# Substitutions in a nanobody against a Tupanvirus putative orfan

Target, a putative orfan protein from Tupanvirus: MDYYHKYKKYKNKYLQQKGAARTVQQQYEDKLSILTERARKEIISIQFVNEILDFFKLSVQKSYDPEGMHILEDLLMSKFISDIADKKIVEPNIHQISVLIKKLNDQEYLKWYA

Starting nanobody (both chains numbered sequentially): QVQLVETGGGLVQAGGSLRLSCAASGNSVIFTAMGWYRQAPGKQRELVAAILSGDFTFYADSVQGRFTISRDNAKNAVYLQMNSLTPEDTAVYFCNAYGLDEGENFERYEYWGQGTQVTVSS

Structure prediction before any mutation:
């Protein structure tokens, strides 16, 4: 288990122990962490990319973690390429997922910083 | 054509409760995410609550513990139970949803309701 994964595990345990209402920032970070771990493990699917698109749209008023969003986007793209190379994804899903990833990159990444 | 229709708004005394409902007219689109935003006069529209795929929920700090979002996928409807209301909750509440179009291009569409007024008197 690398230091990043261990850090996230202990952070999540600490937040659960507090048990109280969590800020929008904390809720955002928890969901981002879950999506990032799923991107490492799961075959990239249409449904999964749509879940990420839905999540990114929650930040329409402001971005809560632009660096974390960038990391997830890069991981998603790397994993998608790997899944294609391993023949875990085939047409027409390759095209459909590509369109969704393009929408992700075009719409959400940094539009709301300022 | 899909339109989101909010119901359940109105006037309530502080400490009271309201239940907002939002449903799509036509029932022809599957929504992947649904939520509620609010806008008070002179303020920016803010997230109140959202429910995503897998029933993952988000709540604004100011409503956590008092408001509960839920949905009925069979009816394409989302609900907001608002308890322990205060005058600071006075706003127009808007339903929001994302849906997927049928077809090979897999188009995504964003939908907004017209809004419903919630007024909490002291």
């Amino acid at each position: 288990m690398d230091y990043y994964h261990k850090y996230k595990k202990y952070k999540n345990k600490y937040l659960q122990q507090k048990g109280a209402a969590r800020t929008v920032q904390q809720q955002y970070e928890d969901k981002l962490s879950i999506l990032t771990e799923r991107a490492r493990k799961e075959i990239i699917s249409i449904q999964f990319v749509n879940e990420i698109l839905d999540f990114f749209k929650l930040s329409v008023q402001k971005s809560y973690d632009p660096e974390g969003m960038h990391i997830l986007e890069d991981l998603l793209m790397s994993k998608f390429i790997s899944d294609i190379a391993d023949k875990k994804i085939v047409e027409p899903n390759i095209h459909q997922i590509s369109v969704l990833i393009k929408k992700l990159n075009d719409q959400e990444y940094l539009k709301w910083y300022a | 054509q899909v339109q989101l229709v909010e119901t359940g708004g109105g006037l309530v005394q502080a400490g009271g409760s309201l239940r907002l409902s939002c449903a799509a007219s036509g029932n022809s689109v599957i929504f992947t995410a649904m939520g509620w935003y609010r806008q008070a006069p002179g303020k920016q529209r803010e997230l109140v609550a959202a429910i995503l795929s897998g029933d993952f929920t988000f709540y604004a700090d100011s409503v956590q513990g008092r408001f509960t979002i839920s949905r009925d996928n069979a009816k394409n409807a989302v609900y907001l139970q608002m308890n322990s209301l205060t005058p600071e909750d006075t706003a127009v509440y808007f339903c929001n949803a994302y849906g997927l179009d049928e077809g090979e291009n897999f188009e995504r569409y964003e939908y907004w309701g017209q809004g419903t007024q919630v007024t909490v008197s002291s």

All structures and binding effects described here were predicted by computation, and none was measured.

## Step 1: F106Y and E107I

In the nanobody's CDR3, Phe106 grazed target Ile46 and Leu100, and Glu107 formed a salt bridge with target Lys103. Together, F106Y and E107I seemed to enhance predicted affinity, and this variant became the reference, the design on which further substitutions were built and judged.

Tyr106 rested against Ile46, Ile107 found no lasting partner, and binder Thr32 gained a hydrogen bond to target Asn50. Firmer packing may have outweighed the lost salt bridge, although neither substitution was tested alone.

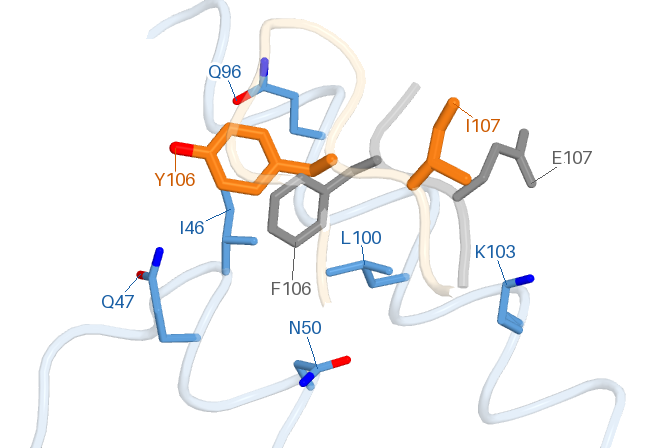
F106Y and E107I near target Ile46, Leu100 and Lys103, with old side chains gray, new ones orange and target residues blue. The close-ups each come from a single predicted structure, whose polar contacts are dashed; the text goes by what most predictions agree on, which may be fewer bonds.

## Step 2: T57A

Thr57 in CDR2 made only glancing contact with target Gln27. Binding of the T57A variant was modelled, and the result was a large loss relative to the reference, so it was set aside.

Ala57 brushed Gln27 in the same way, while binder Thr32 lost its hydrogen bond to target Asn50. The local contacts did not explain so large an effect.

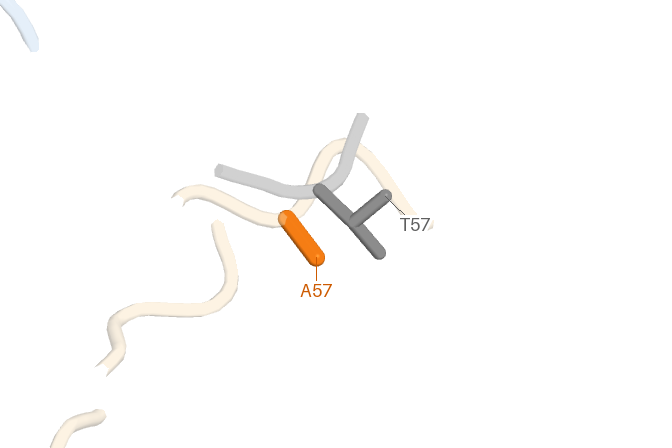
T57A, with no target residue close enough to be drawn.

## Step 3: L52F, F56I, F58I and Y98F

In CDR2, Leu52 lay against target Phe55 and Leu58, Phe56 against Gln27 and Lys31, and Phe58 against Val24 and Gln27. Tyr98 in CDR3 met target Lys57. With L52F, F56I, F58I and Y98F, predicted affinity fell sharply, and the set was dropped.

The variant could not be placed reliably on the target. Reshaping so much packing surface at once may have spoiled the fit, but no single substitution could be blamed.

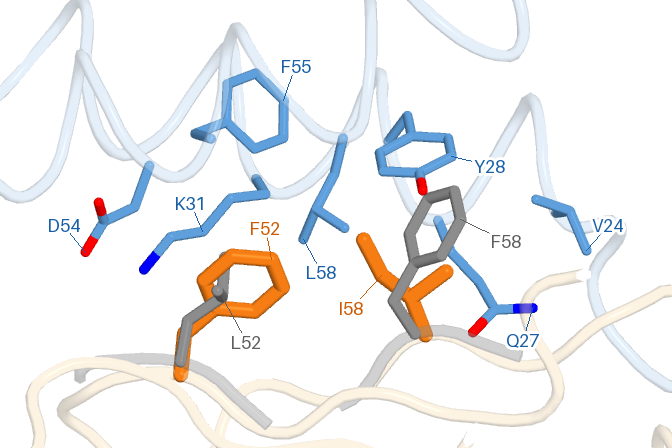
F58I and L52F beside target Gln27, Lys31, Phe55 and Leu58.

## Step 4: T32G, T57A, Y106L and I107E

Thr32 in CDR1 hydrogen-bonded to target Asn50 and Asp54, Thr57 skimmed Gln27, Tyr106 leaned on Ile46, and Ile107 had no steady partner. The combination of T32G, T57A, Y106L and I107E appeared to enhance computed affinity and became the new reference.

The nanobody shifted on the target. Leu106 settled against target Gln96, Val99 and Leu100, a largely nonpolar patch suited to a branched aliphatic side chain. Gly32 only brushed Asp54, but the neighboring Ala33 backbone now hydrogen-bonded to it, and binder Phe58 traded target Val24 for Lys31 and Phe55. The restored Glu107 lay near the like-charged target Glu108, and Ala57 still skimmed Gln27.

The new packing plausibly helped, though the credit could not be divided. T57A, costly alone, was carried forward in this company.

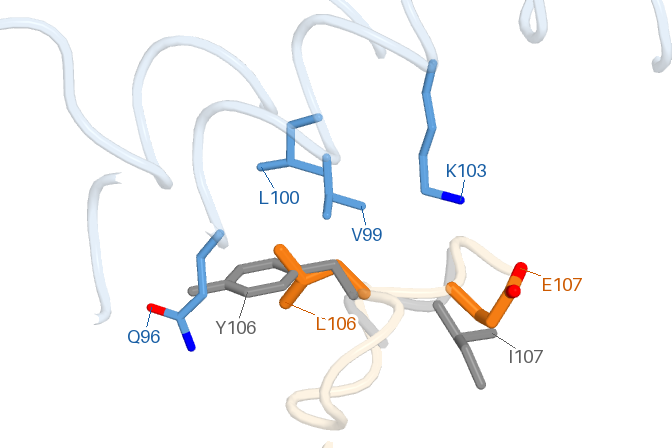
Y106L and I107E near target Gln96, Val99, Leu100 and Lys103, with the old binder laid onto the new pose.

## Step 5: A50T

Ala50 in CDR2 sat against target Leu58. When the A50T variant was examined, the prediction was a loss of binding relative to the reference, which was retained.

Thr50 still touched Leu58, and CDR3 added contacts with target Trp112 and Tyr113. A larger, partly polar side chain probably suited the leucine less well than a methyl group did.

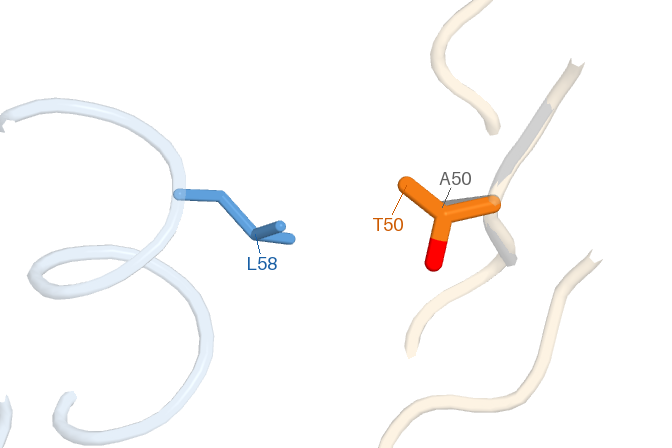
A50T next to target Leu58.

## Step 6: Y98R

The binder's Tyr98 stretched across target Asp54, Lys57 and Leu58. With Y98R, modelled affinity dropped steeply, and the substitution was discarded.

Arg98 kept only Lys57 as a partner, putting positive charge beside positive charge. Repulsion and lost packing were the likely causes.

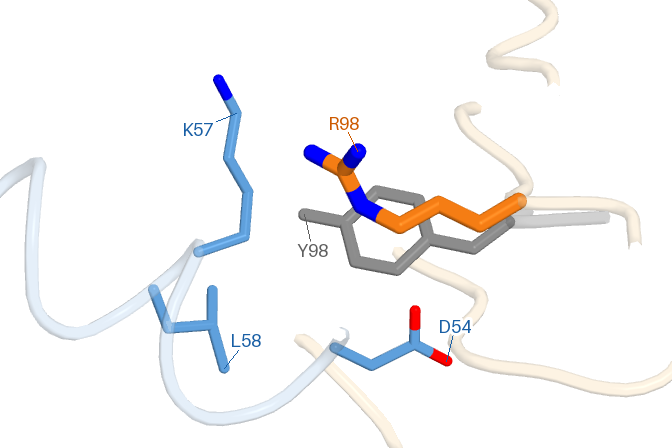
Y98R facing target Asp54, Lys57 and Leu58.

## Step 7: R108I

Arg108 in CDR3 hydrogen-bonded to target Asn50, lay along Leu53 and formed a salt bridge with Asp54. R108I seemed to diminish predicted affinity greatly and was not kept.

No dependable binding geometry emerged. Isoleucine offers neither charge nor side-chain hydrogen bonds, so it presumably could not replace this polar anchor.

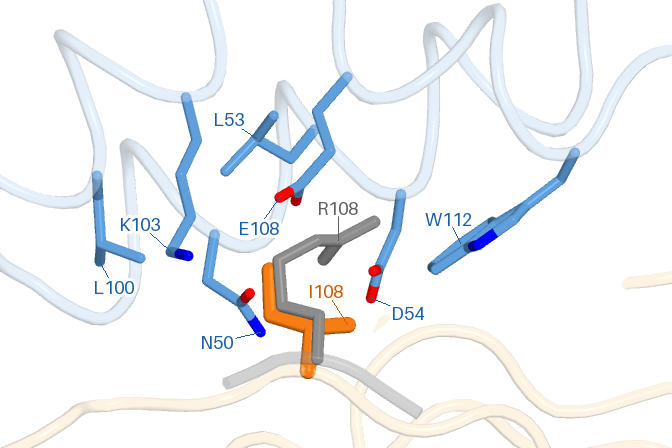
R108I near target Asn50, Leu53 and Asp54, with the variant laid onto the earlier design's pose.

## Step 8: A57H and L106D

Binder Ala57 lightly touched target Gln27, while Leu106 nestled against target Gln96, Val99 and Leu100. For the variant with A57H and L106D, the computed result was a large loss of binding, leaving the reference unchanged.

His57 remained at the margin, Asp106 held no stable contact, and the nanobody moved, losing the bond from its Ala33 backbone to target Asp54. A carboxylate is a poor match for a nonpolar patch, making L106D the likelier cause, though it was not isolated.

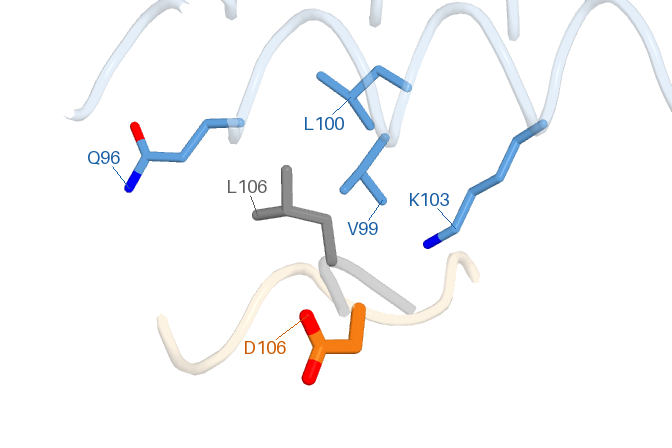
L106D beside target Gln96, Val99 and Leu100.

## Step 9: Y98L and L100T

In CDR3, Tyr98 covered target Asp54, Lys57 and Leu58, and the binder's Leu100 touched target Asn50. With Y98L and L100T, predicted affinity stayed about where it was, and the reference stood.

Leu98 kept Asp54 and Lys57 but not Leu58, while Thr100 retained the Asn50 contact and added a hydrogen bond to it. Either both were tolerated or their effects offset each other.

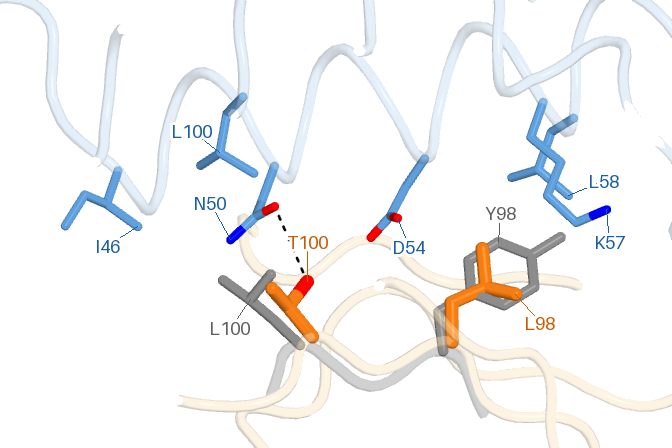
Y98L and L100T near target Asn50, Asp54, Lys57 and Leu58.

## Step 10: S53K and G54N

In CDR2, Ser53 grazed target Glu51, and the Gly54 backbone hydrogen-bonded to the same glutamate. S53K with G54N appeared to diminish modelled affinity severely, and both were dropped.

Lys53 formed no lasting salt bridge despite the nearby acid. Asn54 lost the backbone bond and merely brushed target Lys31, and binder Leu52 left target Phe55. The loop may need glycine's backbone freedom, but the lysine could also have been responsible.

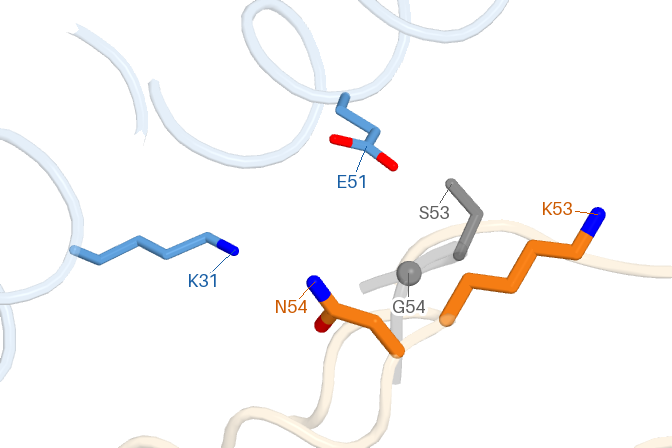
G54N and S53K near target Lys31 and Glu51.

## Step 11: A50K

The methyl group of binder Ala50 met target Leu58. Binding was computed for the A50K variant, and it fell short of the reference, which stayed in place.

Lys50 preserved that contact and gained no other. As with threonine, extra bulk and polarity seemed unhelpful beside the leucine.

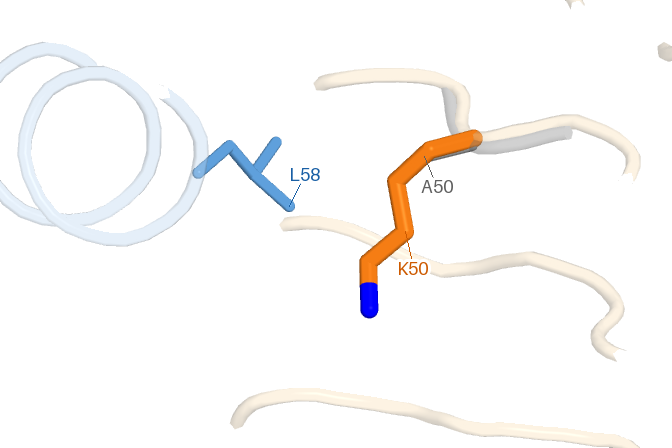
A50K next to target Leu58.

## Step 12: L52Y and E107V

Binder Leu52 fitted against target Lys31, Glu51 and Phe55, and Glu107 sat near target Glu108. With L52Y and E107V, expected affinity fell markedly, so neither was carried forward.

Tyr52 kept Lys31 and Phe55 and exchanged Glu51 for Asp54 and Leu58. Val107 removed the pairing of like charges but found no partner. The contacts did not account for the loss, although the ring may have been too bulky.

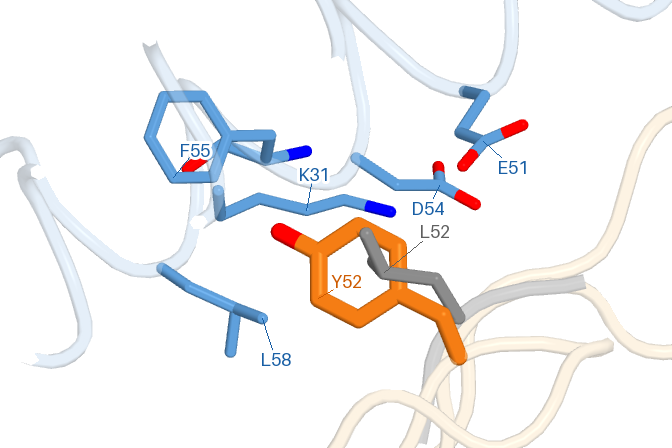
L52Y among target Lys31, Glu51, Asp54, Phe55 and Leu58.

## Step 13: R108S

Binder Arg108 engaged target Asn50, Leu53 and Asp54. R108S seemed to diminish predicted affinity and was rejected.

Ser108 gave up those contacts and hydrogen-bonded to target Lys57 instead, while binder Tyr98 slipped off target Leu58. Remaining polar may explain why serine cost less than isoleucine, but it lacked arginine's reach and charge.

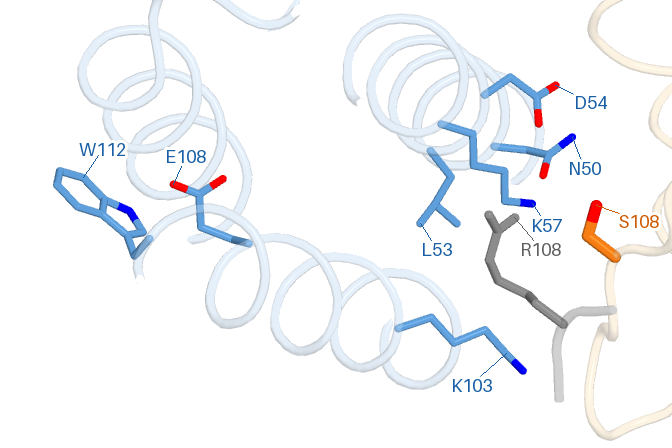
R108S near target Asn50, Leu53, Asp54 and Lys57.

## Step 14: L106G

Leu106 tied CDR3 to target Gln96, Val99 and Leu100. The L106G variant was assessed for binding, and the predicted result was a heavy loss, so leucine stayed.

The modelled complex had no trustworthy arrangement. Removing the side chain presumably emptied the patch and loosened the loop, in keeping with the result for the variant containing Asp106.

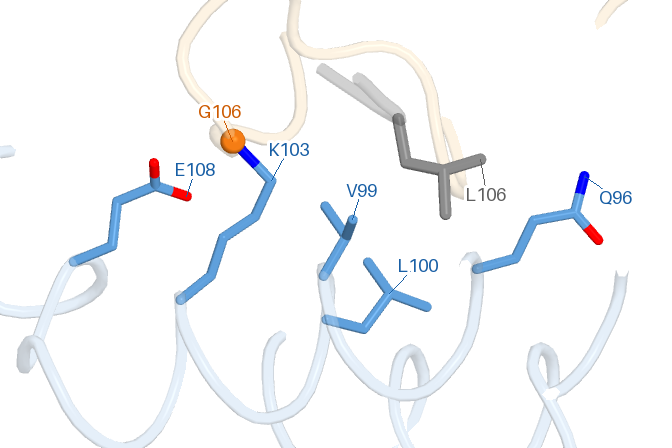
L106G near target Gln96, Val99 and Leu100, with the variant laid onto the earlier design's pose.

## Step 15: F58A

The ring of binder Phe58 lay among target Gln27, Tyr28, Lys31 and Phe55. With F58A, computed affinity fell, and the reference was kept.

Ala58 only skimmed target Tyr28 and Leu58. The nanobody repositioned, its Tyr59 backbone lost a hydrogen bond to Gln27, and its Phe56 took up contact with Tyr28 and Phe55. That neighboring ring may have partly replaced the missing aromatic packing.

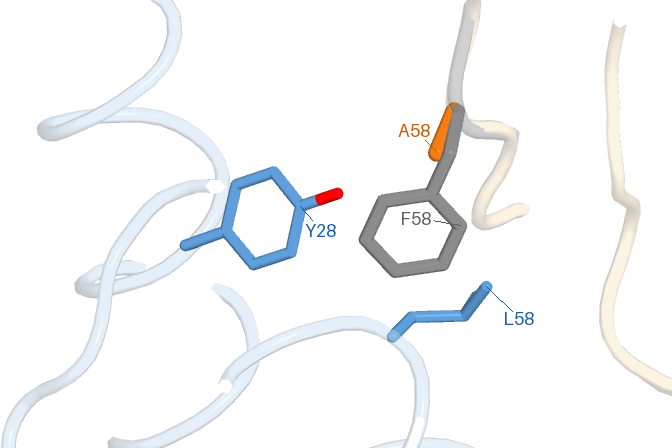
F58A near target Tyr28 and Leu58, with the old binder laid onto the new pose.

## Step 16: A50L and R108F

Binder Ala50 abutted target Leu58, and Arg108 held target Asn50, Leu53 and Asp54. A50L with R108F appeared to diminish predicted affinity drastically, and the pair was discarded.

No convincing complex was obtained. Both enlarging position 50 and removing Arg108 had been unfavorable separately, so either could have contributed.

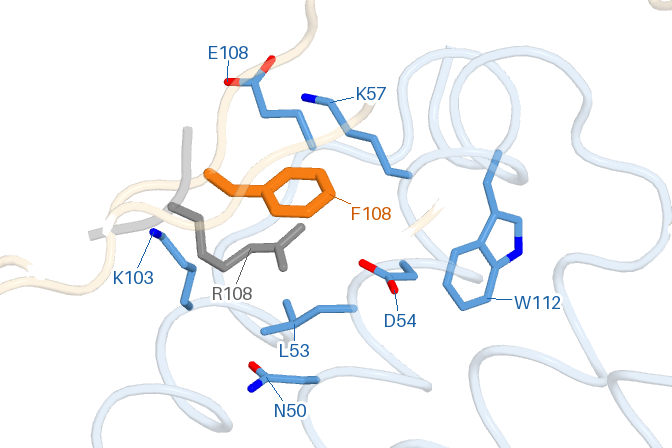
R108F near target Asn50, Leu53 and Asp54.

## Step 17: F56M and L100G

Binder Phe56 rested on target Lys31 and Ile34, and binder Leu100 on target Asn50. For the variant with F56M and L100G, modelling gave a large loss of binding, and the reference remained.

Met56 retained only Lys31, and Gly100 had no persistent contact. The nanobody shifted, separating its Ala33 backbone from target Asp54 and its Tyr98 from Leu58. Thinner packing in both loops was a plausible cause.

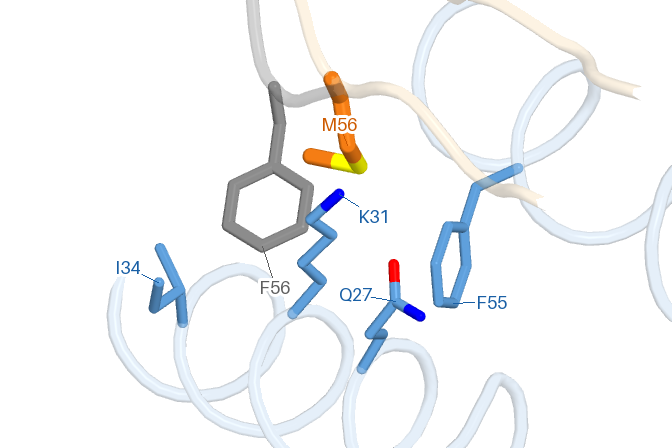
F56M near target Lys31 and Ile34.

## Step 18: F56L

Phe56 in CDR2 contacted target Lys31 and Ile34. With F56L, predicted affinity rose, and the variant became the reference.

Leu56 kept both partners and also reached target Leu35. The adjacent Ala57 backbone gained a hydrogen bond to Lys31, although binder Leu52 lost touch with that residue. A compact, branched side chain probably fitted this aliphatic stretch of helix better than a flat ring.

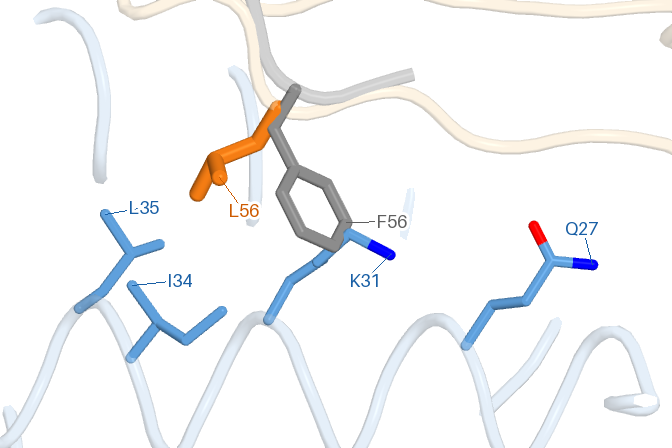
F56L against target Lys31, Ile34 and Leu35.

## Step 19: L52P and L100W

Binder Leu52 lay against target Glu51 and Phe55, and binder Leu100 against target Asn50 and Leu100. L52P with L100W seemed to diminish computed affinity substantially and was not adopted.

Trp100 touched target Gln47 and Asn50, but Pro52 only grazed Lys31. Binder Gly54 lost its bond to Glu51, and Leu56 came away from Lys31 and Leu35. Proline may have distorted CDR2, though the tryptophan's share was unknown.

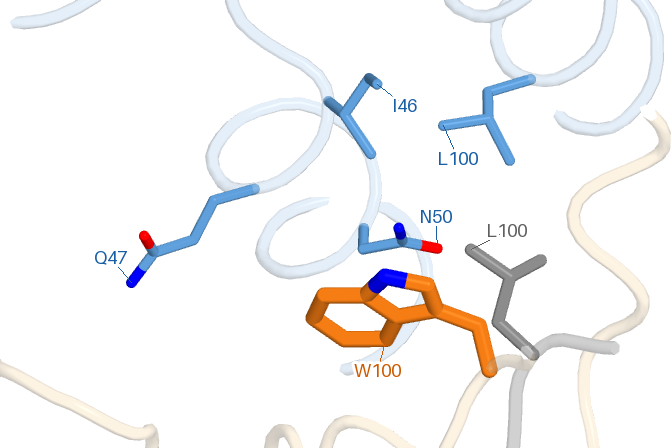
L100W near target Ile46, Gln47, Asn50 and Leu100.

## The resulting design

The best design came from step 18 and differed from the start by T32G, F56L, T57A and F106L. Its interface was modelled with confidence, and its predicted binding was far better than that of the starting nanobody.

Final sequence: QVQLVETGGGLVQAGGSLRLSCAASGNSVIFGAMGWYRQAPGKQRELVAAILSGDLAFYADSVQGRFTISRDNAKNAVYLQMNSLTPEDTAVYFCNAYGLDEGENLERYEYWGQGTQVTVSS

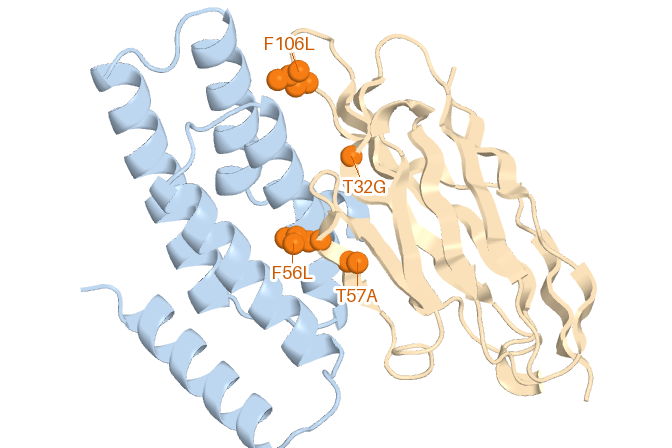
The whole final complex, with the target pale blue, the binder pale orange and side chains that differ from the start as orange spheres.

## What the target wanted from a binder

In CDR3, the predictions favored arginine at 108, reaching target Asn50 and Asp54, and leucine at 106 on the patch around target Val99 and Leu100. Position 98 suited an uncharged packing residue, tyrosine or possibly leucine, while position 100 kept a side chain against target Asn50, leucine or possibly threonine.

In CDR2, they favored leucine at 56 against target Lys31, Ile34 and Leu35, phenylalanine at 58 against Tyr28 and Phe55, and a small alanine at 50 beside Leu58. Leu52 and Gly54 appeared worth keeping, although they were only changed alongside other residues. Backbone hydrogen bonds from binder Ala33, Gly54, Ala57 and Tyr59 to target Asp54, Glu51, Lys31 and Gln27, respectively, supported this packing.

The predictions argued against replacing Arg108, placing positive charge at 98 beside target Lys57, enlarging position 50, trimming Phe58 to alanine, or putting glycine, and probably an acid, at 106.